Swapping residues in an antibody Fv against a RelE/ParE family toxin

The starting design was an antibody Fv modelled against a type II toxin-antitoxin system RelE/ParE family toxin. All structures and outcomes here were computed rather than measured, so every effect on binding is a prediction.

Target: MVRITIVRSLALEIKKKFSKSEANKILDLLYTLEESPSKGKTVGNVGGVIIRELKYKGFRFYFVTDGFVLNCMKEKELIDLLMHFVRMSDKRKQQKVIDEIKEVLRNIGPSGFV

Starting design: VH: EVQLEQSGAELMKPGASVKISCKATGYTTTSSYIEWIKQRPGHSLEWIGEIFLATGDTYYNEKVKGKVTFTADASSNTAYMQLSSLTSEDSAVYYCARRTGAMAYWGQGTTLTVSS VL: DIELTQSPATLSVTPGDSVSLSCRASQSVLLNFHWYQQKSHESPRLLIKYAIFPESGIPSRFSGSGSGTDFTLSINSVETEDFGVYFCQQSNRYPFTFGGGTKLDIK

The two are predicted to dock like this:
């Protein structure tokens, strides 16, 4: 089992956008990943880091793991993290990282609105 | 509604062993952690460890290594904690709690008294 | 182990007062931090989970704030049923740890 953590900006957004009842349902859903960490849709792998997506009523949540902790974030935080991977990669690996990021971006599509 | 029912109070001699049960009833799943917590009179809460009911996987506080053993019966939604080689320092109320992240459901507590 | 330090140890108030209870972690616990209430002769009760989210059935006068190392439980207009001991707890790193508690007493 992995430990779940929610990125602070995501937690604040959940509290702001949802009623108390709905926020608790979202938290319960996200923390079921502790028992079922493969839940949701795999949207890619960047530098060996697997990225998954879970949806709740049109909102998308992304899960990134370091092998011990599963970090739950919104699309914005994910994109920031992916850009950080590009900046930290060396020149030999950078094109592979960029190609992997492009695949993730294809799979996540437009944020949350249909 | 989830409820946790613990076994009754125990009066034990030093050196003995005791086994405390924690049965989950109501709308529950075996896909949950059962936490064990110790509270001595006038003291704070002390986390002993946890067991995952579906698999029997355990994690112990290092401070209780060799003292405590967790087991579970997934078919009855029951967790057990065994304490061995009892001393007066083991006298406390012991709680079980169910978590999916935070400990949202707590048993009523089991009072253990170790007296010569 | 992550040490949680609660202050004050005791807080004496009159019903209707608003209060804040503090808990400080020895290292960051992010948002894996929770508040519990324990009344005399009762089991602990979850109040606030993940620092800021009230549990179902918890009155709106209870709120949580903070992240990382500094956390606050606020009670707006304390009621007589609120007296008891309040514990903070972290679930960010094993072993899970509790604070020493803050006793909320009637003045």
């Amino acid at each position: 089992m992995v430990r779940i953590t929610i990125v602070r900006s995501l937690a604040l957004e959940i509290k702001k956008k949802f009623s108390k009842s709905e926020a608790n349902k979202i938290l319960d859903l996200l923390y079921t990943l502790e028992e079922s960490p493969s839940k949701g849709k795999t949207v890619g792998n960047v530098g060996g880091v697997i990225i998954r997506e879970l949806k709740y009523k049109g909102f998308r949540f992304y899960f990134v793991t370091d092998g011990f902790v599963l970090n739950c974030m919104k699309e914005k935080e994910l994109i920031d993290l992916l850009m950080h991977f590009v900046r930290m990669s060396d020149k030999r690996k950078q094109q592979k990282v960029i190609d992997e990021i492009k695949e993730v971006l294809r799979n996540i599509g437009p944020s949350g609105f249909v | 509604e989830v409820q946790l029912e613990q076994s009754g109070a125990e009066l034990m001699k030093p050196g003995a062993s005791v086994k405390i049960s924690c049965k989950a009833t109501g709308y529950t799943t075996t896909s949950s952690y059962i936490e064990w917590i110790k509270q001595r009179p006038g003291h704070s809460l002390e986390w002993i460890g946890e067991i995952f009911l579906a698999t029997g996987d355990t994690y112990y506080n290092e401070k209780v290594k060799g003292k405590v053993t967790f087991t579970a019966d997934a078919s009855s939604n029951t967790a057990y904690m065994q304490l061995s080689s009892l001393t007066s320092e083991d006298s406390a109320v012991y709680y079980c709690a169910r978590r999916t992240g935070a400990m949202a459901y707590w048993g009523q507590g089991t009072t253990l008294t170790v007296s010569s | 182990d992550i040490e949680l330090t609660q202050s004050p140890a005791t807080l004496s108030v009159t019903p209707g007062d608003s209060v804040s209870l503090s808990c400080r972690a020895s290292q960051s616990v992010l948002l894996n931090f929770h508040w519990y209430q324990q009344k005399s002769h009762e089991s602990p009760r979850l109040l606030i989970k993940y620092a800021i989210f009230p549990e179902s059935g918890i009155p709106s006068r209870f709120s949580g704030s903070g992240s990382g190392t500094d956390f606050t439980l606020s009670i707006n207009s304390v009621e007589t049923e609120d007296f008891g001991v309040y514990f903070c707890q972290q679930s960010n790193r094993y072993p899970f740890t509790f604070g020493g508690g803050t006793k909320l007493d009637i003045k």

Numbering runs sequentially along each chain and follows no antibody scheme. Binder residues are marked VH or VL, and unmarked residues belong to the target.

VL made most of the starting interface. In CDR-L2, VL Tyr50, VL Ile52 and VL Phe53 lay against a helical surface that included Ala11, Ile14, Lys15, Ala23, Leu27 and Tyr31. Beside them, framework VL Lys49 formed a salt bridge with Asp28. CDR-L1 rested on Thr5 and Arg8, while the CDR-L3 backbone hydrogen-bonded to Arg3. VH covered Met1 and the acidic pair Glu34 and Glu35. This design served as the first lead.

Step 1. VL Leu31Phe ranked far lower than the starting design. The CDR-L1 leucine had packed against Arg8, but with phenylalanine there the complex could not be modelled confidently. A rigid ring may fit this spot less easily than a smaller aliphatic side chain. The swap was dropped.

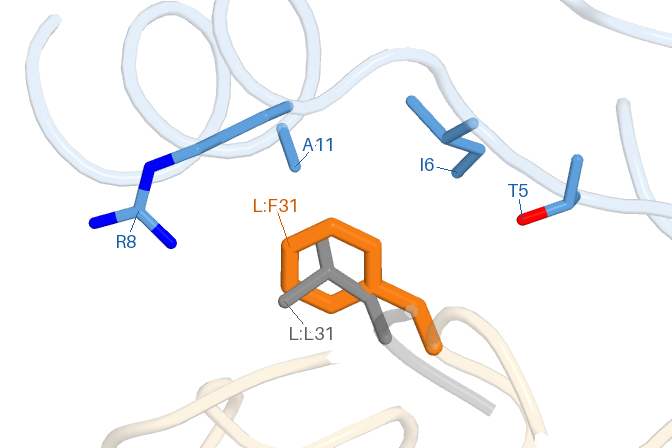
VL Leu31Phe near Thr5, Ile6, Arg8 and Ala11, with the old side chain gray, the new one orange and target residues blue. Each close-up shows one of several predicted models, with close polar atoms joined by dashes; the text counts only contacts that most of the models share.

Step 2. VH Thr100Ile + VL Ile52Thr scored far below the current lead and yielded no reliable pose. VH Thr100, in CDR-H3, had only grazed Tyr31, Glu34 and Glu35. VL Ile52 had packed against Ala11, Leu12 and Lys15, with a backbone hydrogen bond to Lys15. A smaller, polar threonine would cover that surface less well, although the pairing left the cause open. Neither swap was kept.

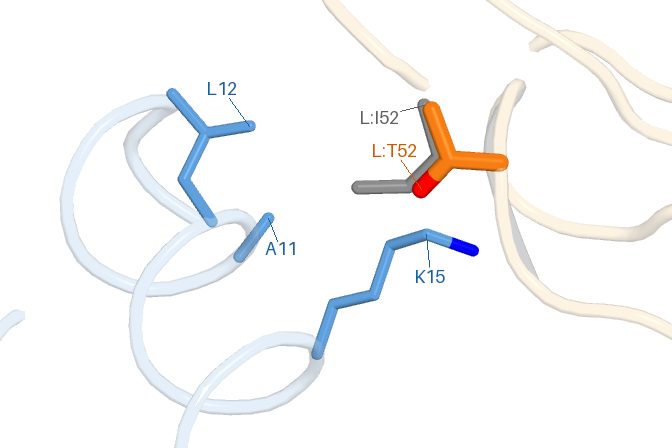
VL Ile52Thr overlaid on the earlier design's pose, beside Ala11, Leu12 and Lys15.

Step 3. VL Leu30Arg ranked higher than the current lead. Leucine at this CDR-L1 position had packed only against Thr5. Arginine kept that contact, extended to Val69 and formed a salt bridge with Asp66. Its long aliphatic stem and charged tip probably suited a patch where nonpolar and acidic groups sit together. This design became the current lead.

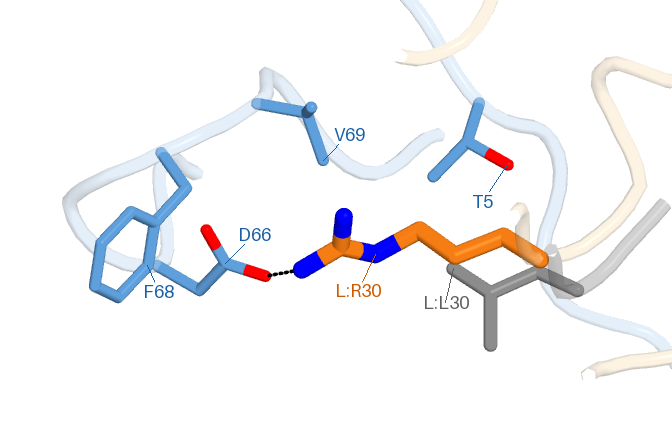
VL Leu30Arg with Thr5, Asp66, Phe68 and Val69.

Step 4. With VL Leu31Trp, the design fell far below the current lead. The leucine's packing against Arg8 gave way to a model with no dependable placement. As in step 1, a bulky ring may have been hard to accommodate, and the leucine stayed.

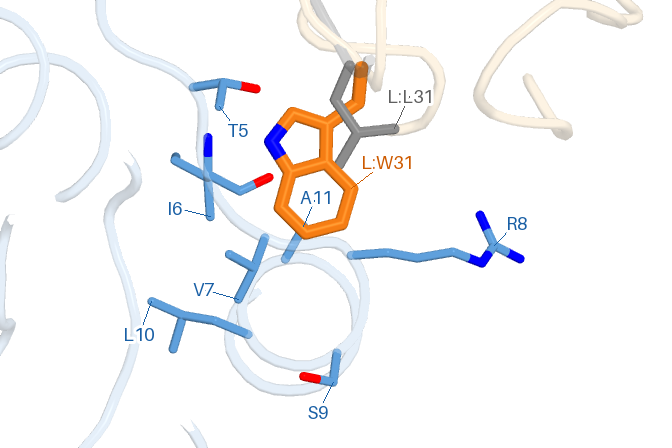
VL Leu31Trp overlaid on the earlier design's pose, alongside the target segment from Thr5 to Ala11.

Step 5. VL Pro54Val + VL Asn92Arg scored about level with the current lead. Both original residues had made only glancing contact in that model. The CDR-L2 valine packed against Lys20 and hydrogen-bonded to Asn24 through its backbone. The CDR-L3 arginine made a backbone hydrogen bond to Arg3 and a salt bridge with Asp66. Elsewhere, VH Tyr33 bonded to the Val2 backbone, VH Arg98 paired with Glu35, and the VH Gly101 backbone bonded to Glu34. However, VL Arg30 lost its packing on Thr5, VL Asn32 its hydrogen bond to Tyr31, and VL Tyr50 its packing on Leu27. Gains and losses may have cancelled, and the lead was unchanged.

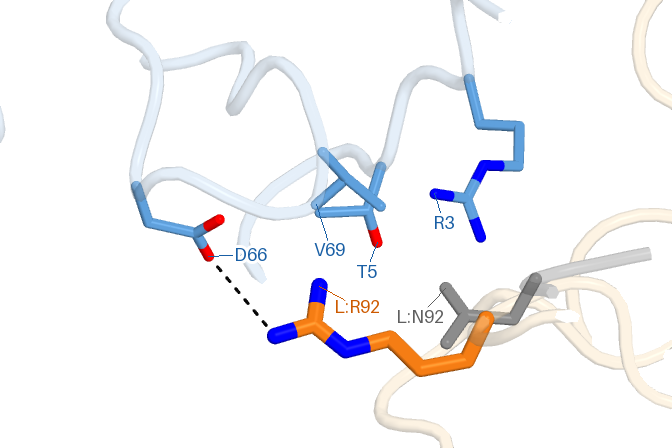
VL Asn92Arg with Arg3, Thr5, Asp66 and Val69.

Step 6. VL Leu31Tyr ranked lower than the current lead. Tyrosine packed against Ile6 and Ala11 as well as the leucine's partner, Arg8. The wider contact did not explain the drop, though it showed that touching more of the target need not improve a design. The swap was set aside.

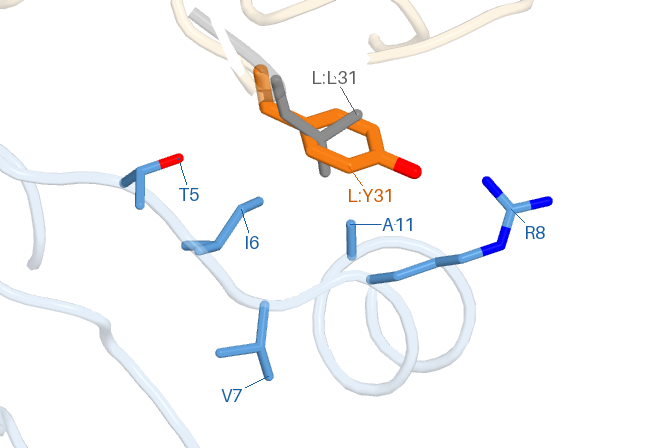
VL Leu31Tyr with Thr5, Ile6, Val7, Arg8 and Ala11.

Step 7. VL Ile52Gln + VL Phe53Leu came in far below the current lead, with no trustworthy pose. VL Ile52 had covered Ala11, Leu12 and Lys15, while VL Phe53 had nestled among Ala11, Ile14, Lys15, Ala23 and Leu27. Making one residue polar and shrinking the other plausibly left this largely hydrophobic patch poorly filled. Their separate effects were unknown, and both were discarded.

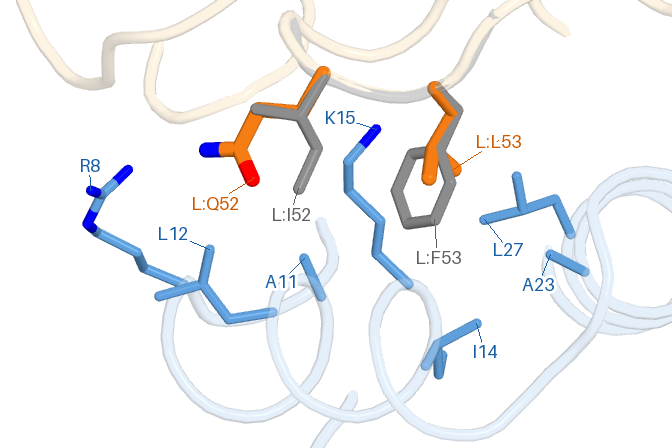
VL Ile52Gln + VL Phe53Leu overlaid on the earlier design's pose, near Ala11, Leu12, Ile14, Lys15, Ala23 and Leu27.

Step 8. VH Ser31His left the ranking essentially unchanged. The CDR-H1 serine had brushed Glu35, and histidine brushed Glu35 and Ser36. The position seemed too peripheral for this change to matter, so the lead kept its serine.

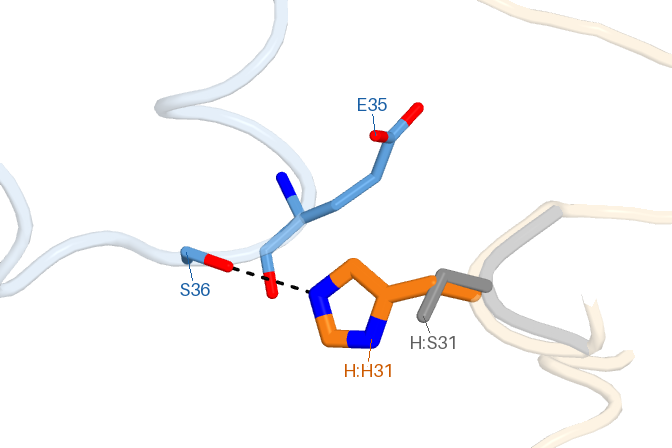
VH Ser31His beside Glu35 and Ser36.

Step 9. VL Phe53Gln + VL Tyr94Lys ranked far lower than the current lead, and its binding mode was uncertain. Glutamine put a polar amide where the phenyl ring had sat against Ile14, Ala23 and Leu27. In CDR-L3, lysine replaced a tyrosine that had lightly touched Met1 and Arg3, possibly bringing like charges together. Either change could have hurt, and neither was carried forward.

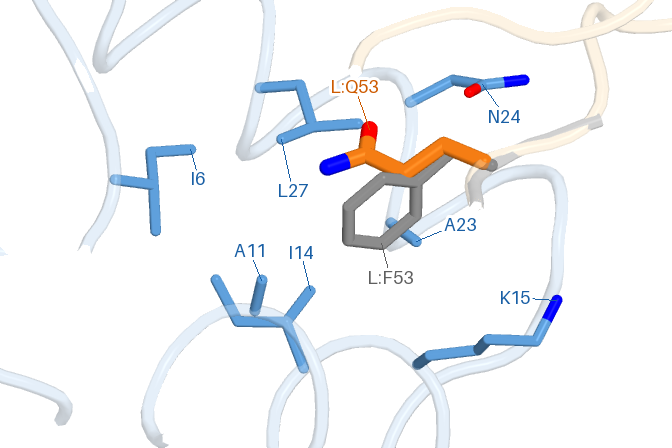
VL Phe53Gln overlaid on the earlier design's pose, among Ala11, Ile14, Lys15, Ala23 and Leu27.

Step 10. The pair VL Asn32Ala + VL Tyr50Ile scored far below the current lead. In CDR-L1, VL Asn32 had hydrogen-bonded to Tyr31 and the Ile4 backbone, which an alanine side chain cannot do. VL Tyr50 had offered a broad ring to Leu27 and Tyr31. No confident complex emerged, perhaps because polar and aromatic contacts were removed together. Both original residues stayed.

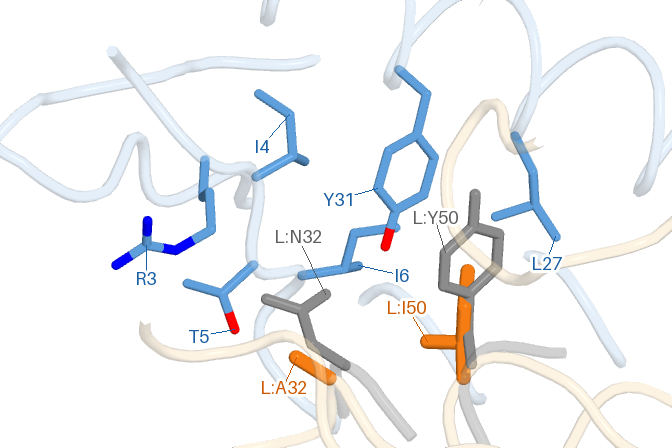
VL Asn32Ala + VL Tyr50Ile with Arg3, Ile4, Thr5, Ile6, Leu27 and Tyr31.

Step 11. VL Ser91Asp + VL Tyr94Phe ranked far lower than the current lead and could not be placed reliably. VL Ser91 had bonded to Arg3 through its backbone, and VL Tyr94 had sat at the edge of Met1 and Arg3. An aspartate might be expected to attract Arg3, but a charge that is poorly paired is costly to bury. The lost tyrosine hydroxyl could also have mattered. The pair was dropped.

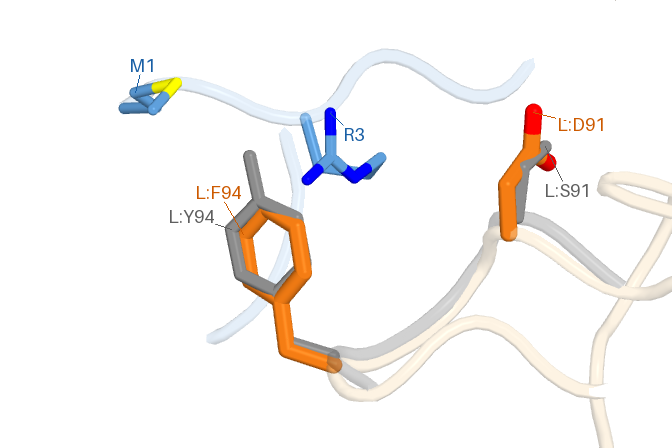
VL Ser91Asp + VL Tyr94Phe overlaid on the earlier design's pose, near Met1 and Arg3.

Step 12. VL Leu31Phe, now alongside VL Arg30, scored far below the current lead. This time the ring had a defined position, keeping the leucine's contact with Arg8 and adding Ala11. All the aromatic residues tried here had now fallen short, suggesting a poor fit for rings, though size alone did not explain tyrosine's milder penalty. Leucine was retained.

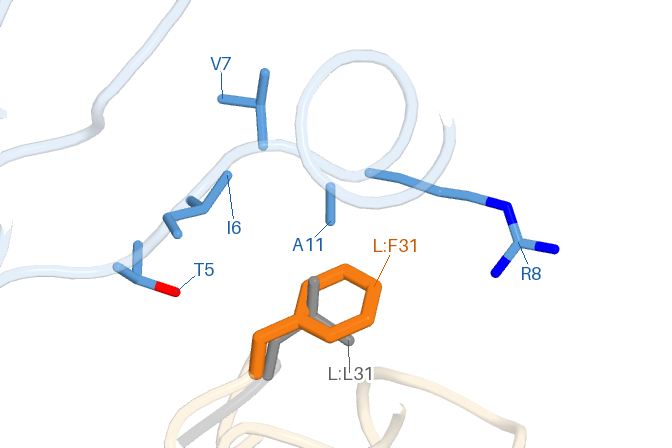
VL Leu31Phe with Thr5, Ile6, Val7, Arg8 and Ala11.

Step 13. VH Arg99Trp sent the design far lower in the ranking, leaving no credible pose. The CDR-H3 arginine had formed a salt bridge with Glu34 while lying close to the like-charged Arg3. Tryptophan would remove that repulsion, but it would also lose the salt bridge and add bulk. The arginine's charge or flexibility apparently mattered more, and it stayed.

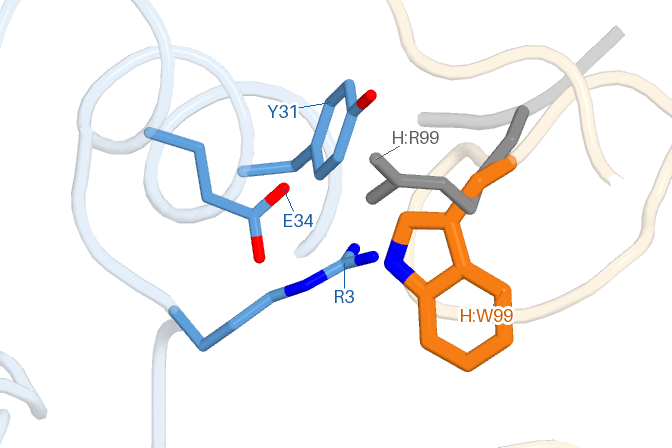
VH Arg99Trp with Arg3, Tyr31 and Glu34.

Step 14. VL Glu55Asp + VL Ser91Asn scored above the current lead. The shorter acid in CDR-L2 preserved the backbone hydrogen bond to Lys20. Asparagine gave up the serine's backbone bond to Arg3 and only skimmed that residue, and VL Asn32 lost its bond to Tyr31. Meanwhile, VH Tyr33 gained a bond to the Val2 backbone, VH Arg98 a salt bridge with Glu35, and VH Gly101 a backbone bond to Glu34. The Fv may have settled slightly differently, but the same VH gains had brought no improvement in step 5, so contacts explained little. Both swaps entered the current lead.

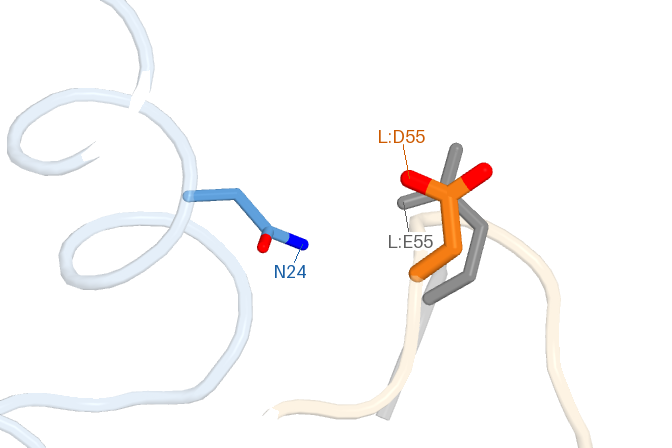
VL Glu55Asp near Asn24.

Step 15. VL Tyr50Met + VL Phe53Leu ranked far lower than the current lead, without a convincing pose. The two rings had spanned the helical surface from Ala11 to Tyr31. Both replacements were hydrophobic, which suggested that aromatic size and shape mattered at one or both positions. The rings were kept.

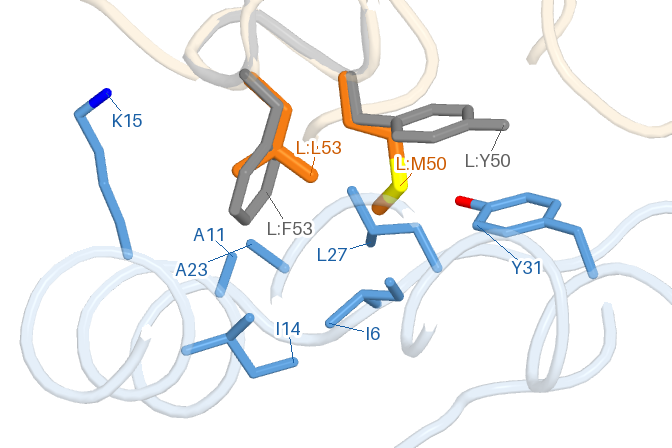
VL Tyr50Met + VL Phe53Leu overlaid on the earlier design's pose, near Ala11, Ile14, Lys15, Ala23, Leu27 and Tyr31.

Step 16. VH Thr100Leu + VL Asn92Tyr ranked higher than the current lead. By now the threonine packed against Tyr31 and hydrogen-bonded to Glu35, whereas leucine packed against both. Tyrosine kept the asparagine's backbone bond to Arg3 and added packing on the loop residues Phe68 and Val69. VH Arg99 gained a bond to the Val2 backbone, while VL Arg30 lost its salt bridge with Asp66. Added nonpolar contact probably outweighed the lost polar bonds, though neither swap was tested alone. Both were kept.

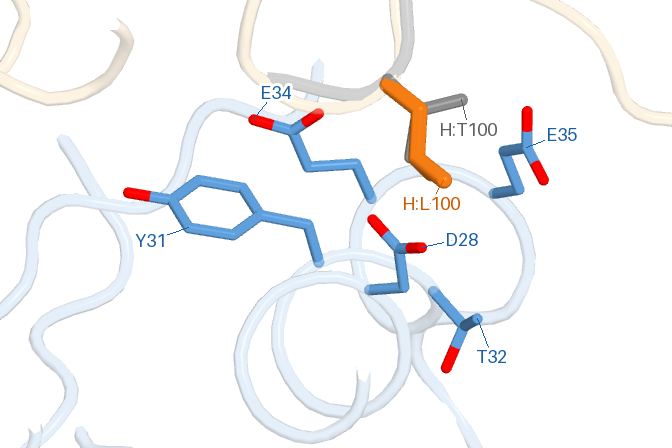
VH Thr100Leu with Asp28, Tyr31, Thr32, Glu34 and Glu35.

The design from step 16 was the best overall. It carried VH Thr100Leu + VL Leu30Arg + VL Glu55Asp + VL Ser91Asn + VL Asn92Tyr, ranked far higher than the start and had a confidently predicted interface.

Final design: VH: EVQLEQSGAELMKPGASVKISCKATGYTTTSSYIEWIKQRPGHSLEWIGEIFLATGDTYYNEKVKGKVTFTADASSNTAYMQLSSLTSEDSAVYYCARRLGAMAYWGQGTTLTVSS VL: DIELTQSPATLSVTPGDSVSLSCRASQSVRLNFHWYQQKSHESPRLLIKYAIFPDSGIPSRFSGSGSGTDFTLSINSVETEDFGVYFCQQNYRYPFTFGGGTKLDIK

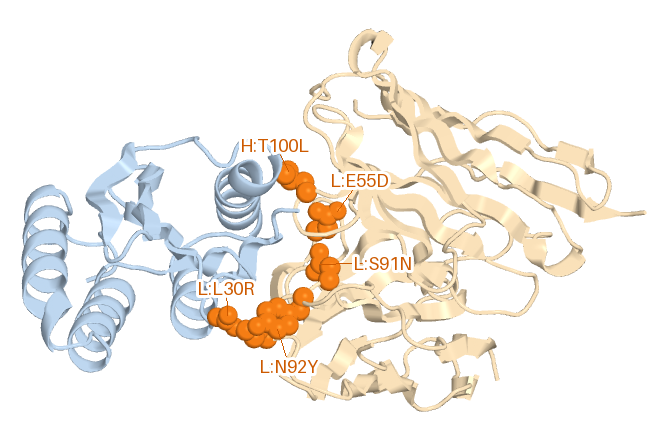
The whole final complex, with the target pale blue, the binder pale orange and side chains that differ from the start as orange spheres.

The predictions favored covering the target's helical patch with aromatic VL Tyr50 and VL Phe53 and aliphatic VL Ile52, although that evidence came entirely from paired swaps. The acidic Glu34 and Glu35 were met by positive VH Arg99 and VH Arg98. VL Lys49 paired with Asp28 but was never varied.

Around this core, the models preferred leucine at VL 31 against Arg8, and a long, basic arginine at VL 30, which ended up packing on Thr5 and hydrogen-bonding to Asn71. Leucine at VH 100 against Tyr31 and tyrosine at VL 92 against Phe68 and Val69 were favored together, as were aspartate at VL 55 and neutral asparagine at VL 91.

The clearest changes to avoid, by these predictions, were aromatic rings at VL 31 and tryptophan at VH 99. Smaller or more polar residues at VL 50, 52 and 53, alanine at VL 32, aspartate at VL 91, and lysine or phenylalanine at VL 94 appeared only in pairs that ranked far lower, so each remains suspect.